# Side-chain recognition between a minibinder and LpoB

The target is penicillin-binding protein activator LpoB, from Pseudomonadota.

Target sequence: MKTLLAHPVLRLMCLITVLSGCAVTDRVHNRSASPEARWAVLTLENTTTTPMAGARAEAVARALLHTLGVKEVVRPPAPARDALFDPAPAADTEAAIHWARSAGVRYLLTGTVDEWQYKVGVDGEPAVGLALHIIDVDDGSTVWTGVGARTGWGRDSLAAVAQTLIKSLLAPVVR

Starting binder sequence: EYEKKMKEYEKLFHKVYSILDKKYHKVLVEYLENGGKDPKDNKELREIAKEMFIASKILKKLYLEIEKLR

Predicted complex (target, then binder):
């Protein structure tokens, strides 16, 4: 029983870490990603029925990196972006890492869009669901993953909801 | 008749929101790229948000009229 005092605090810390998903928890997933480094943002994989949701989420995320203080954000060449839209995500990721190394990119922001729609109904609520990953180009490892969803009011745009969600996910790790 | 009107409503709903969403998205991305931190501080974004609010109220009224047919 007396050993449980340390366990309850540890369990609470673990719960906070799991709920945050993006908080500092361990070396592999808790490394900060410096805004002084060169970044690139890939088009997010669109798992929704909304056309162009991946490209729209990418544009908001890329713009937010500037707001978060990232000094250099590089865009992949258009053919590489088209290739990343194809149905081979693992091969697409390796090709993106290969390109990123040649472009001097340290961090790649990638992910999926799982929801991107205005819900048909009384209030027309915008809803966004995302999973984001930061890849360290030097070793190809995923240094951070953030997952979230957000529903706005019927007067909010999808872009505004996405901006709020992506900012809340990325701000703690971009430092 | 409910089903037909609701299907037509969904087309209108998506068309209106597509237009306003595209307009907002473009301005937001530009604002953020220029270091903007809070969309509520941007006059153009606030104006588009007012357009979206008006559109949502009109669409809500139409939706509720169609729901009376159910």
């Amino acid at each position: 029983m007396k050993t449980l005092l340390a366990h309850p605090v540890l369990r609470l810390m673990c719960l906070i870490t799991v709920l945050s998903g993006c908080a500092v928890t361990d070396r592999v997933h808790n490394r900060s990603a410096s805004p002084e480094a060169r970044w690139a943002v890939l088009t997010l994989e669109n798992t929704t029925t909304t056309p162009m949701a991946g490209a729209r989420a990418e544009a908001v995320a890329r713009a937010l990196l500037h707001t978060l203080g990232v000094k250099e954000v590089v865009r992949p060449p258009a053919p590489a972006r088209d290739a990343l839209f194809d149905p081979a995500p693992a091969a697409d990721t390796e090709a993106a890492i290969h390109w990123a190394r040649s472009a001097g990119v340290r961090y790649l922001l990638t992910g999926t869009v799982d929801e991107w729609q205005y819900k048909v109904g009384v209030d027309g609520e915008p809803a966004v669901g995302l999973a984001l990953h930061i890849i360290d180009v030097d070793d190809g490892s995923t240094v951070w993953t953030g997952v979230g969803a957000r529903t706005g009011w019927g007067r909010d745009s999808l872009a505004a909801v996405a901006q709020t969600l992506i900012k809340s996910l990325l701000a703690p790790v971009v430092r | 008749e409910y089903e037909k009107k609701m299907k037509e409503y969904e087309k209108l709903f998506h068309k209106v929101y597509s237009i306003l969403d595209k307009k907002y998205h473009k301005v937001l991305v530009e604002y953020l790229e220029n270091g903007g931190k809070d969309p509520k501080d941007n006059k153009e974004l606030r104006e588009i948000a007012k357009e979206m609010f008006i559109a949502s109220k009109i669409l809500k009224k139409l939706y509720l009229e169609i729901e009376k047919l159910r």

All structures and binding outcomes described here are computational predictions, and none has been measured.

## The binder's connecting loop and first helix

K37M alters the binder's loop, where Lys37 rests against the target's Thr67, hydrogen bonds to its backbone and makes a main-chain hydrogen bond to Lys167. Predicted binding is essentially unchanged, and the starting design remains the parent sequence. Methionine still touches Thr67, while its backbone now bonds to the target's Gln163. The lysine's charge therefore seems dispensable.

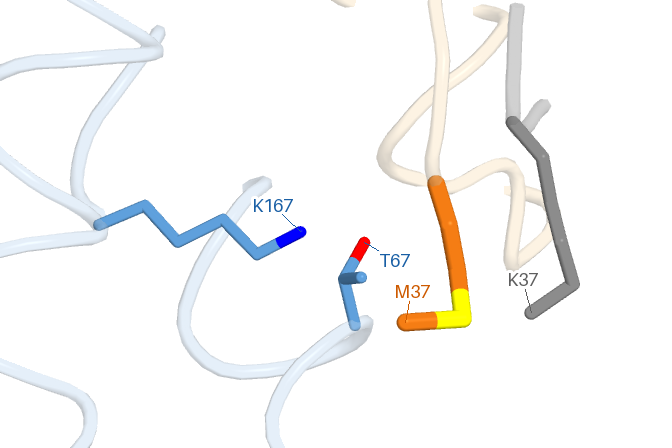
K37M beside the target's Thr67 and Lys167, with the old side chain in gray, the new one in orange and target residues in blue. Only one of the repeated predictions is pictured each time, with dashes for its possible hydrogen bonds; the text goes by what most predictions agree on, which may be fewer bonds.

F13Y+Y17Q+K60I changes both helices. Binder Phe13 lies against the target's Tyr118, Lys119, Val120 and Gly124; binder Tyr17 touches Tyr118 and bonds to the Gly154 backbone; binder Lys60 meets Val122 and pairs with Asp123. The variant is predicted to bind far worse and is discarded. It has no reliable placement on the target. Loss of the ring at position 17 may contribute, but the three effects cannot be separated.

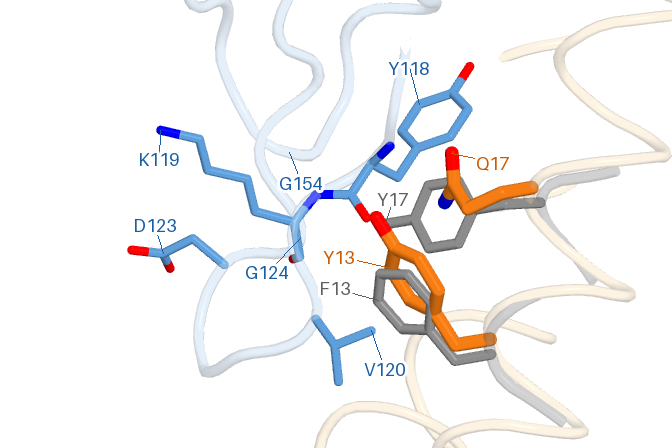
F13Y and Y17Q laid onto the parent's pose, with the target's Tyr118, Lys119, Val120 and Gly154.

Y17A+L32H+L64M replaces the same tyrosine along with two leucines. Binder Leu32 sits against the target's Ala63, Leu64 and Gln163, with a backbone bond to Thr67, whereas the binder's own Leu64 only grazes Val122. The modelled interface deteriorates sharply, so the parent stays. No dependable bound arrangement emerges. Removing the tyrosine ring or putting polar histidine on a largely nonpolar patch could each be responsible.

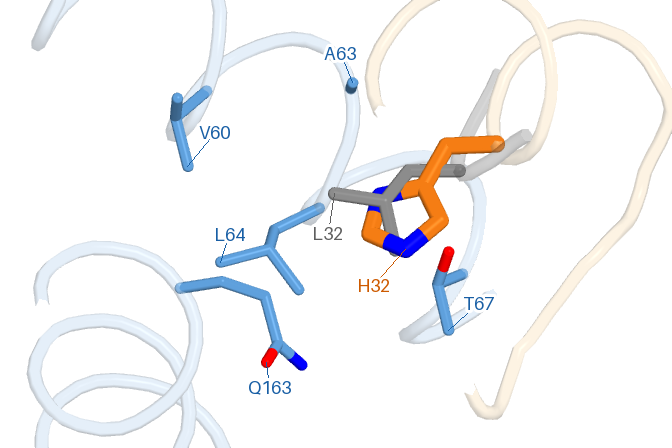
L32H superimposed on the parent's pose among the target's Val60, Ala63, Leu64, Thr67 and Gln163.

L32F changes only the leucine that faces the target's Ala63, Leu64 and Gln163. Predicted binding is much weaker, and the mutation is dropped. Phenylalanine reaches the same residues, but the binder shifts and loses this position's backbone bond to Thr67. Binder Glu10, His25 and Glu33 also lose interactions with Val120, Arg56 and Ala63, respectively. A rigid ring apparently fits here only by displacing the helix.

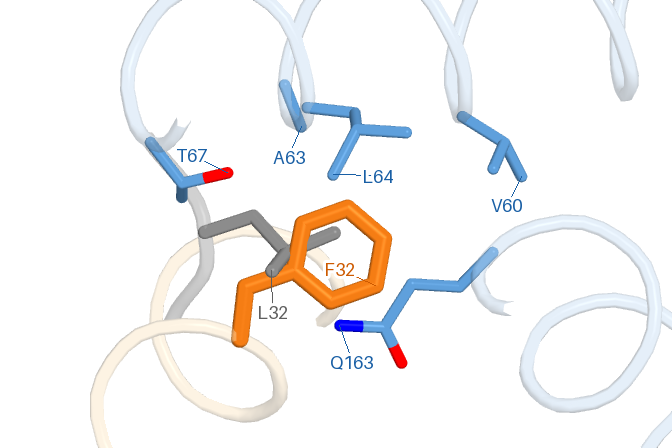
L32F with the target's Val60, Ala63, Leu64, Thr67 and Gln163.

In Y24K, lysine replaces a first-helix tyrosine that covers the target's Ser157 and Ala160. The modelled interaction gets far weaker, and Tyr24 is retained. The variant cannot be placed with confidence. These small target residues probably offer a shallow surface that suits a broad ring better than a flexible, charged chain.

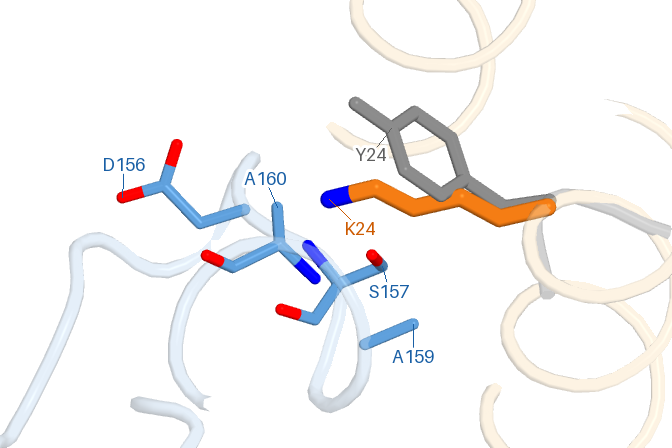
Y24K laid onto the parent's pose near the target's Asp156, Ser157, Ala159 and Ala160.

## Around the target's Lys119 to Asp123 loop

K60M removes the charge from binder Lys60, which leans on the target's Val122 and forms a salt bridge with Asp123. Predicted binding stays about level, and the parent sequence is kept. Methionine preserves the Val122 contact without the salt bridge. The ion pair may add little, as often happens when water competes for both charges.

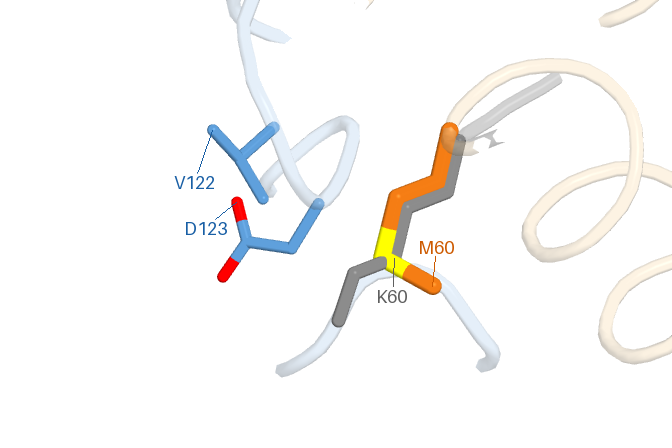
K60M next to the target's Val122 and Asp123.

F13W enlarges the binder ring that contacts the target's Tyr118, Lys119, Val120 and Gly124. The variant is predicted to bind about as well as its parent and is not adopted. Tryptophan finds no lasting contact, and binder Glu10, Tyr17 and Asp21 give up some interactions. New ones may compensate: binder Tyr17 and Ser56 engage the target's Arg155, and binder Leu28 reaches Gln163.

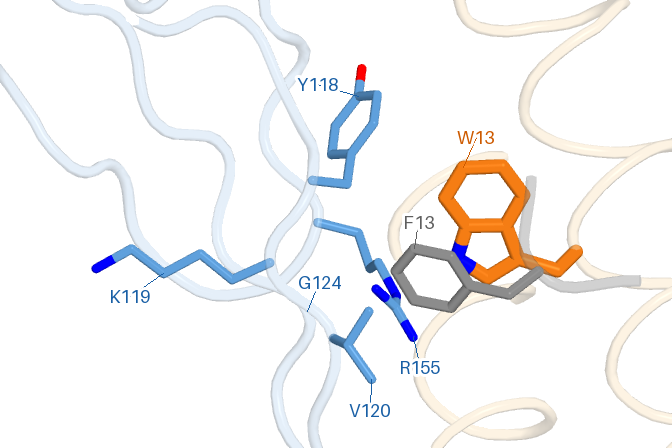
F13W with the target's Tyr118, Lys119, Val120, Gly124 and Arg155.

L64Y places tyrosine late in the binder's second helix, where leucine only brushes the target's Val122. Predicted binding is reduced, so leucine stays. The tyrosine does settle against Val122, while binder His14 gains contact with Val120 and binder Leu28 with Gln163. These added contacts do not explain the decline.

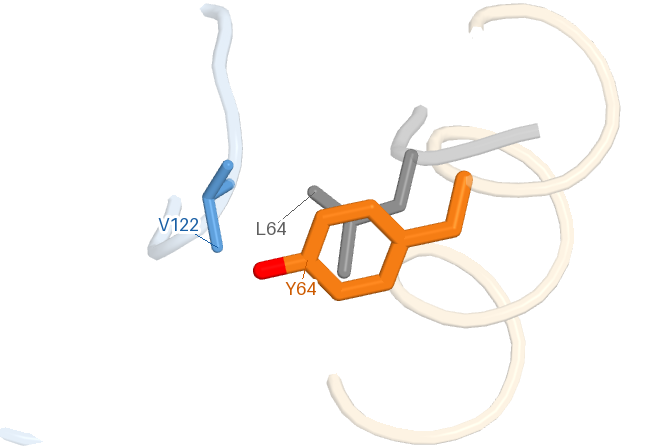
L64Y beside the target's Val122.

S56H replaces a small second-helix residue that scarcely reaches the target's Gly154. The modelled interface improves, and this variant becomes the parent sequence. Histidine lies against both Asp123 and Gly154, linking two target loops. Its ring probably fills space that serine leaves empty, helped by the close approach that glycine allows.

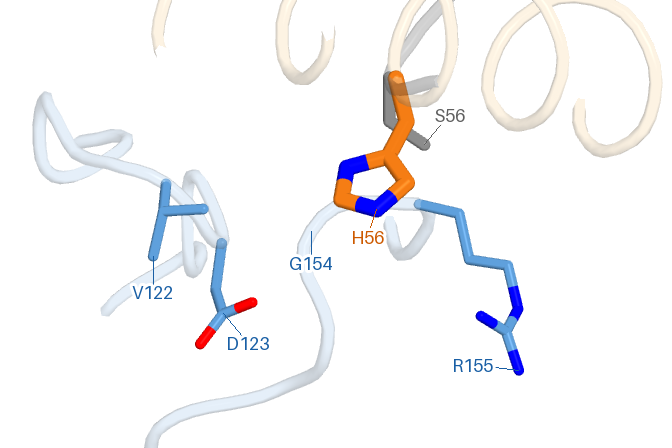
S56H among the target's Val122, Asp123, Gly154 and Arg155.

## Along both binder helices

L32M returns to the binder leucine that meets the target's Ala63, Leu64 and Gln163. There is no appreciable change in predicted binding, and Leu32 is kept. Methionine holds those contacts and adds the target's Val60, although the backbone bond to Thr67 disappears. Compared with phenylalanine, a flexible nonpolar chain seems better able to adapt to this helical surface.

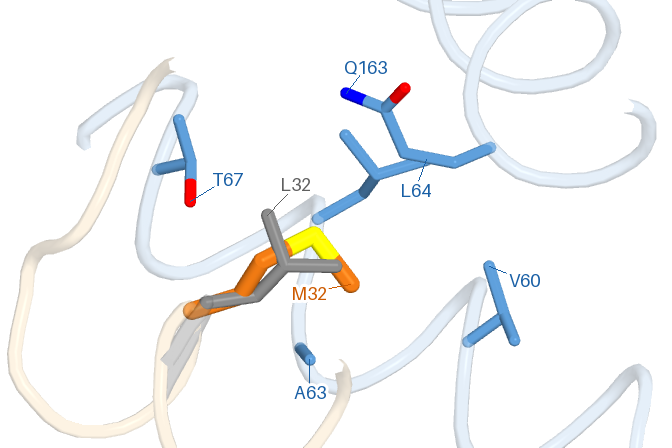
L32M against the target's Val60, Ala63, Leu64, Thr67 and Gln163.

M52Y exchanges a second-helix methionine that touches the target's Tyr118 and Ser157. Predicted binding is stronger, and the mutation joins S56H in the parent sequence. Tyrosine lies along the target's Arg155, Asp156 and Ser157, a polar loop that plausibly suits a hydroxyl-bearing ring. Elsewhere, binder Asp21 loses its hold on Leu158, and binder Lys22 is no longer close to the target's Arg56, which may relieve repulsion.

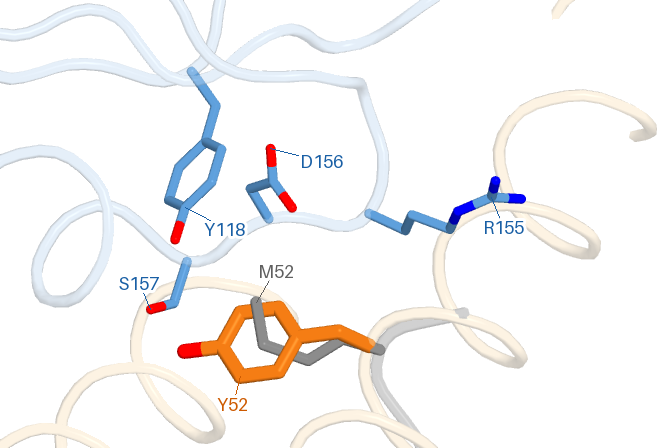
M52Y with the target's Tyr118, Arg155, Asp156 and Ser157.

Y9W affects the early part of the first helix, where binder Tyr9 rests on the target's Val120. The variant is predicted to bind much worse and is set aside. Tryptophan has no stable partner, and the binder moves: its Glu10 and Phe13 leave Val120, and Phe13 also leaves Lys119. The cost may come from this wider displacement more than from losing the tyrosine's own contact.

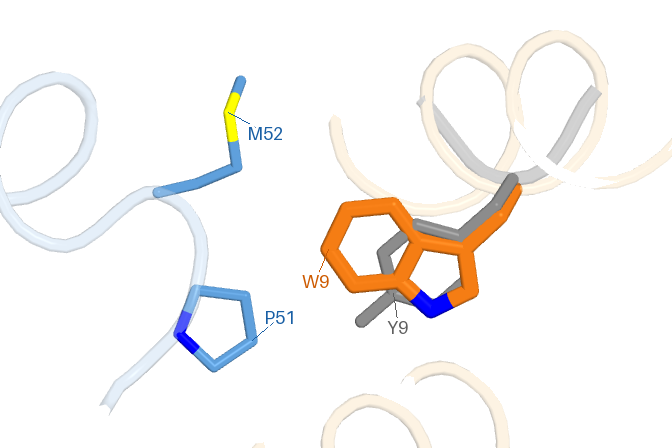
Y9W, with the old binder laid onto the new pose and the target's Pro51 and Met52 drawn.

D21S shortens and neutralizes binder Asp21, which in the current parent touches and hydrogen bonds to the target's Tyr118. Predicted binding is greatly reduced, so aspartate remains. No convincing bound position is found. Serine may be too short to reach Tyr118, and it lacks a charge to complement the target's Arg56, the aspartate's salt-bridge partner in the starting design.

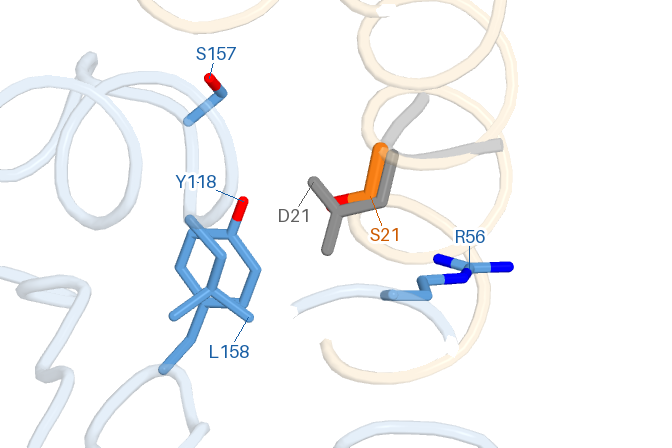
D21S overlaid on the parent's pose, with the target's Arg56, Tyr118, Ser157 and Leu158.

H56N substitutes an amide for binder His56, which now contacts the target's Asp123, Gly154 and Arg155 and bonds to the Asp123 backbone. The modelled interaction gets much weaker, and histidine is retained. Asparagine touches only Gly154. Binder Asp21 and His25 gain interactions with the target's Arg56, but binder Tyr9 and Glu10 leave Val120, and Phe13 leaves Tyr118. Like serine, asparagine seems too small to span the two target loops.

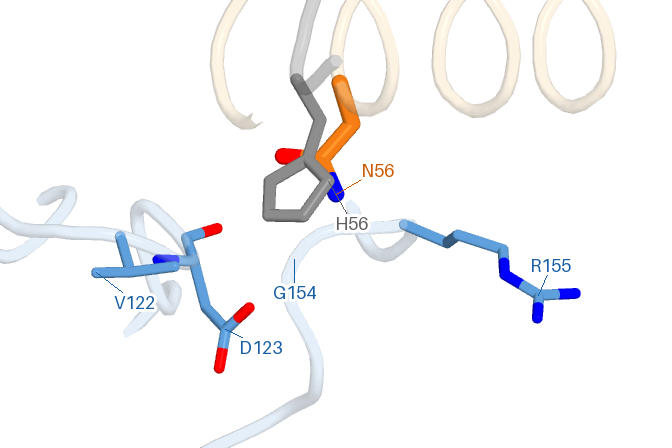
H56N near the target's Val122, Asp123, Gly154 and Arg155.

## The target's Arg56, Tyr118 and neighbouring loops

E8I+F13R+H25E combines three first-helix mutations. Binder Glu8 has no persistent target contact, Phe13 lies against the target's Tyr118, Lys119, Val120 and Gly124, and binder His25 touches the target's Arg56. Predicted binding is improved, and all three enter the parent sequence.

Ile8 also lacks a steady partner, while Arg13 trades the ring's packing for a hydrogen bond to the Tyr118 backbone. Glu25 touches Ala159 and forms a salt bridge with Arg56, which pairs with binder Asp21 again as well. Binder Tyr9 and Glu10 release Val120, and Tyr17 loses its bond to Gly154. Two carboxylates around one arginine offer a plausible explanation, but no single mutation can be credited.

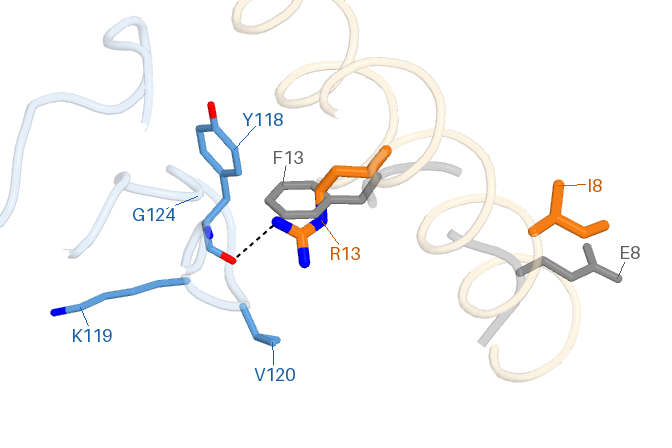
F13R and E8I, with the target's Tyr118, Lys119, Val120 and Gly124.

E25D shortens the binder glutamate that pairs with the target's Arg56 and touches Ala159. Predicted binding is effectively unchanged, and Glu25 stays. Aspartate keeps the salt bridge but not the packing, while binder Asp21 gains packing against Arg56 and binder Leu28 loses Gln163. Between these two acids, the shared charge appears to matter more than length.

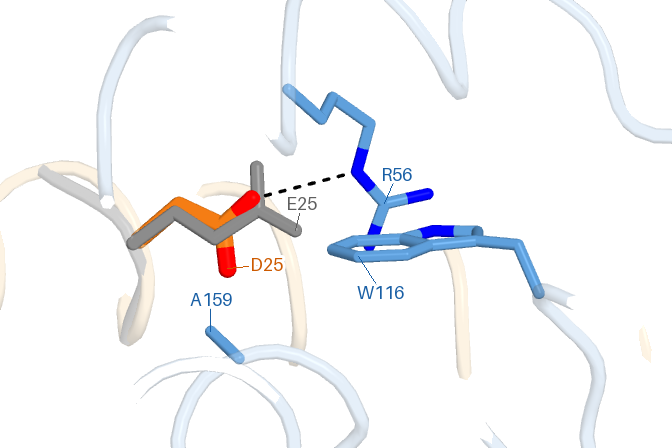
E25D beside the target's Arg56, Trp116 and Ala159.

D21N puts a neutral amide of similar size in place of binder Asp21, which pairs with the target's Arg56 and hydrogen bonds to Tyr118. The modelled interface deteriorates severely, and the variant is rejected. Asparagine turns instead to the backbone of the target's Leu158 and Ala159. Binder Tyr52 gains loop contacts, but Tyr24 loses Ala159 and His56 loses its bond to Asp123. Together with D21S, this suggests that the carboxylate itself is needed.

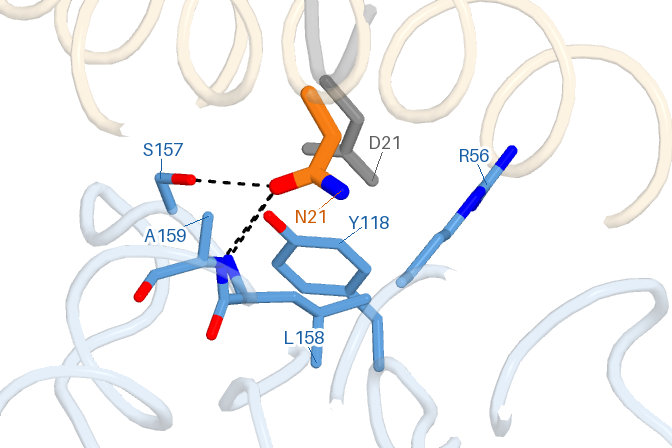
D21N among the target's Arg56, Tyr118, Ser157, Leu158 and Ala159.

H56Y replaces the binder histidine that sits against the target's Asp123, Gly154 and Arg155 and bonds to the backbones of the first two. The modelled interaction is about as strong as before, so His56 is kept. Tyrosine covers the same residues and hydrogen bonds to Asp123. Set beside serine and asparagine, both rings point to a preference for a polar aromatic side chain.

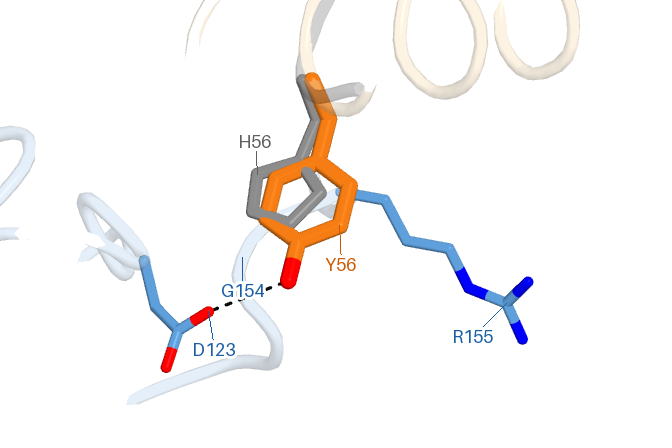
H56Y with the target's Asp123, Gly154 and Arg155.

## The interface as a whole

The best design carries E8I+F13R+H25E+M52Y+S56H. It is predicted to bind far better than the starting design, and its interface is modelled with confidence.

Final binder sequence: EYEKKMKIYEKLRHKVYSILDKKYEKVLVEYLENGGKDPKDNKELREIAKEYFIAHKILKKLYLEIEKLR

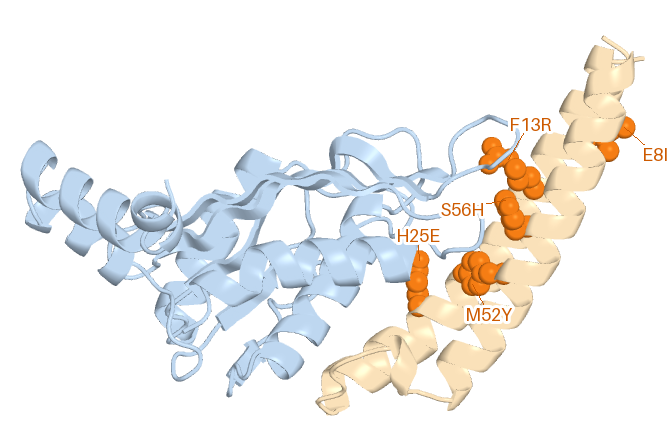
The whole final complex, with the target in pale blue, the binder in pale orange and side chains that differ from the start as orange spheres.

The predictions favor acidic binder residues facing the target's Arg56. Aspartate at position 21, which also bonds to Tyr118, has the clearest support, and either acid serves at position 25. They also favor polar aromatic residues along the target's Gly154 to Ala160 stretch: tyrosine at binder positions 24 and 52, and histidine or tyrosine at 56, where the ring also reaches Asp123. Position 32 suits leucine or methionine against the target's helices. Binder Tyr17 is worth keeping against Tyr118, although it is replaced only alongside other mutations.

Binder positions 13, 37 and 60 appear more tolerant. The changes to avoid, according to the predictions, are neutralizing position 21, placing lysine at 24, forcing a ring into 32 and shrinking 56. Tryptophan at 9 and tyrosine at 64 are also disfavored, so added bulk seems useful only where the target's surface has a place for it.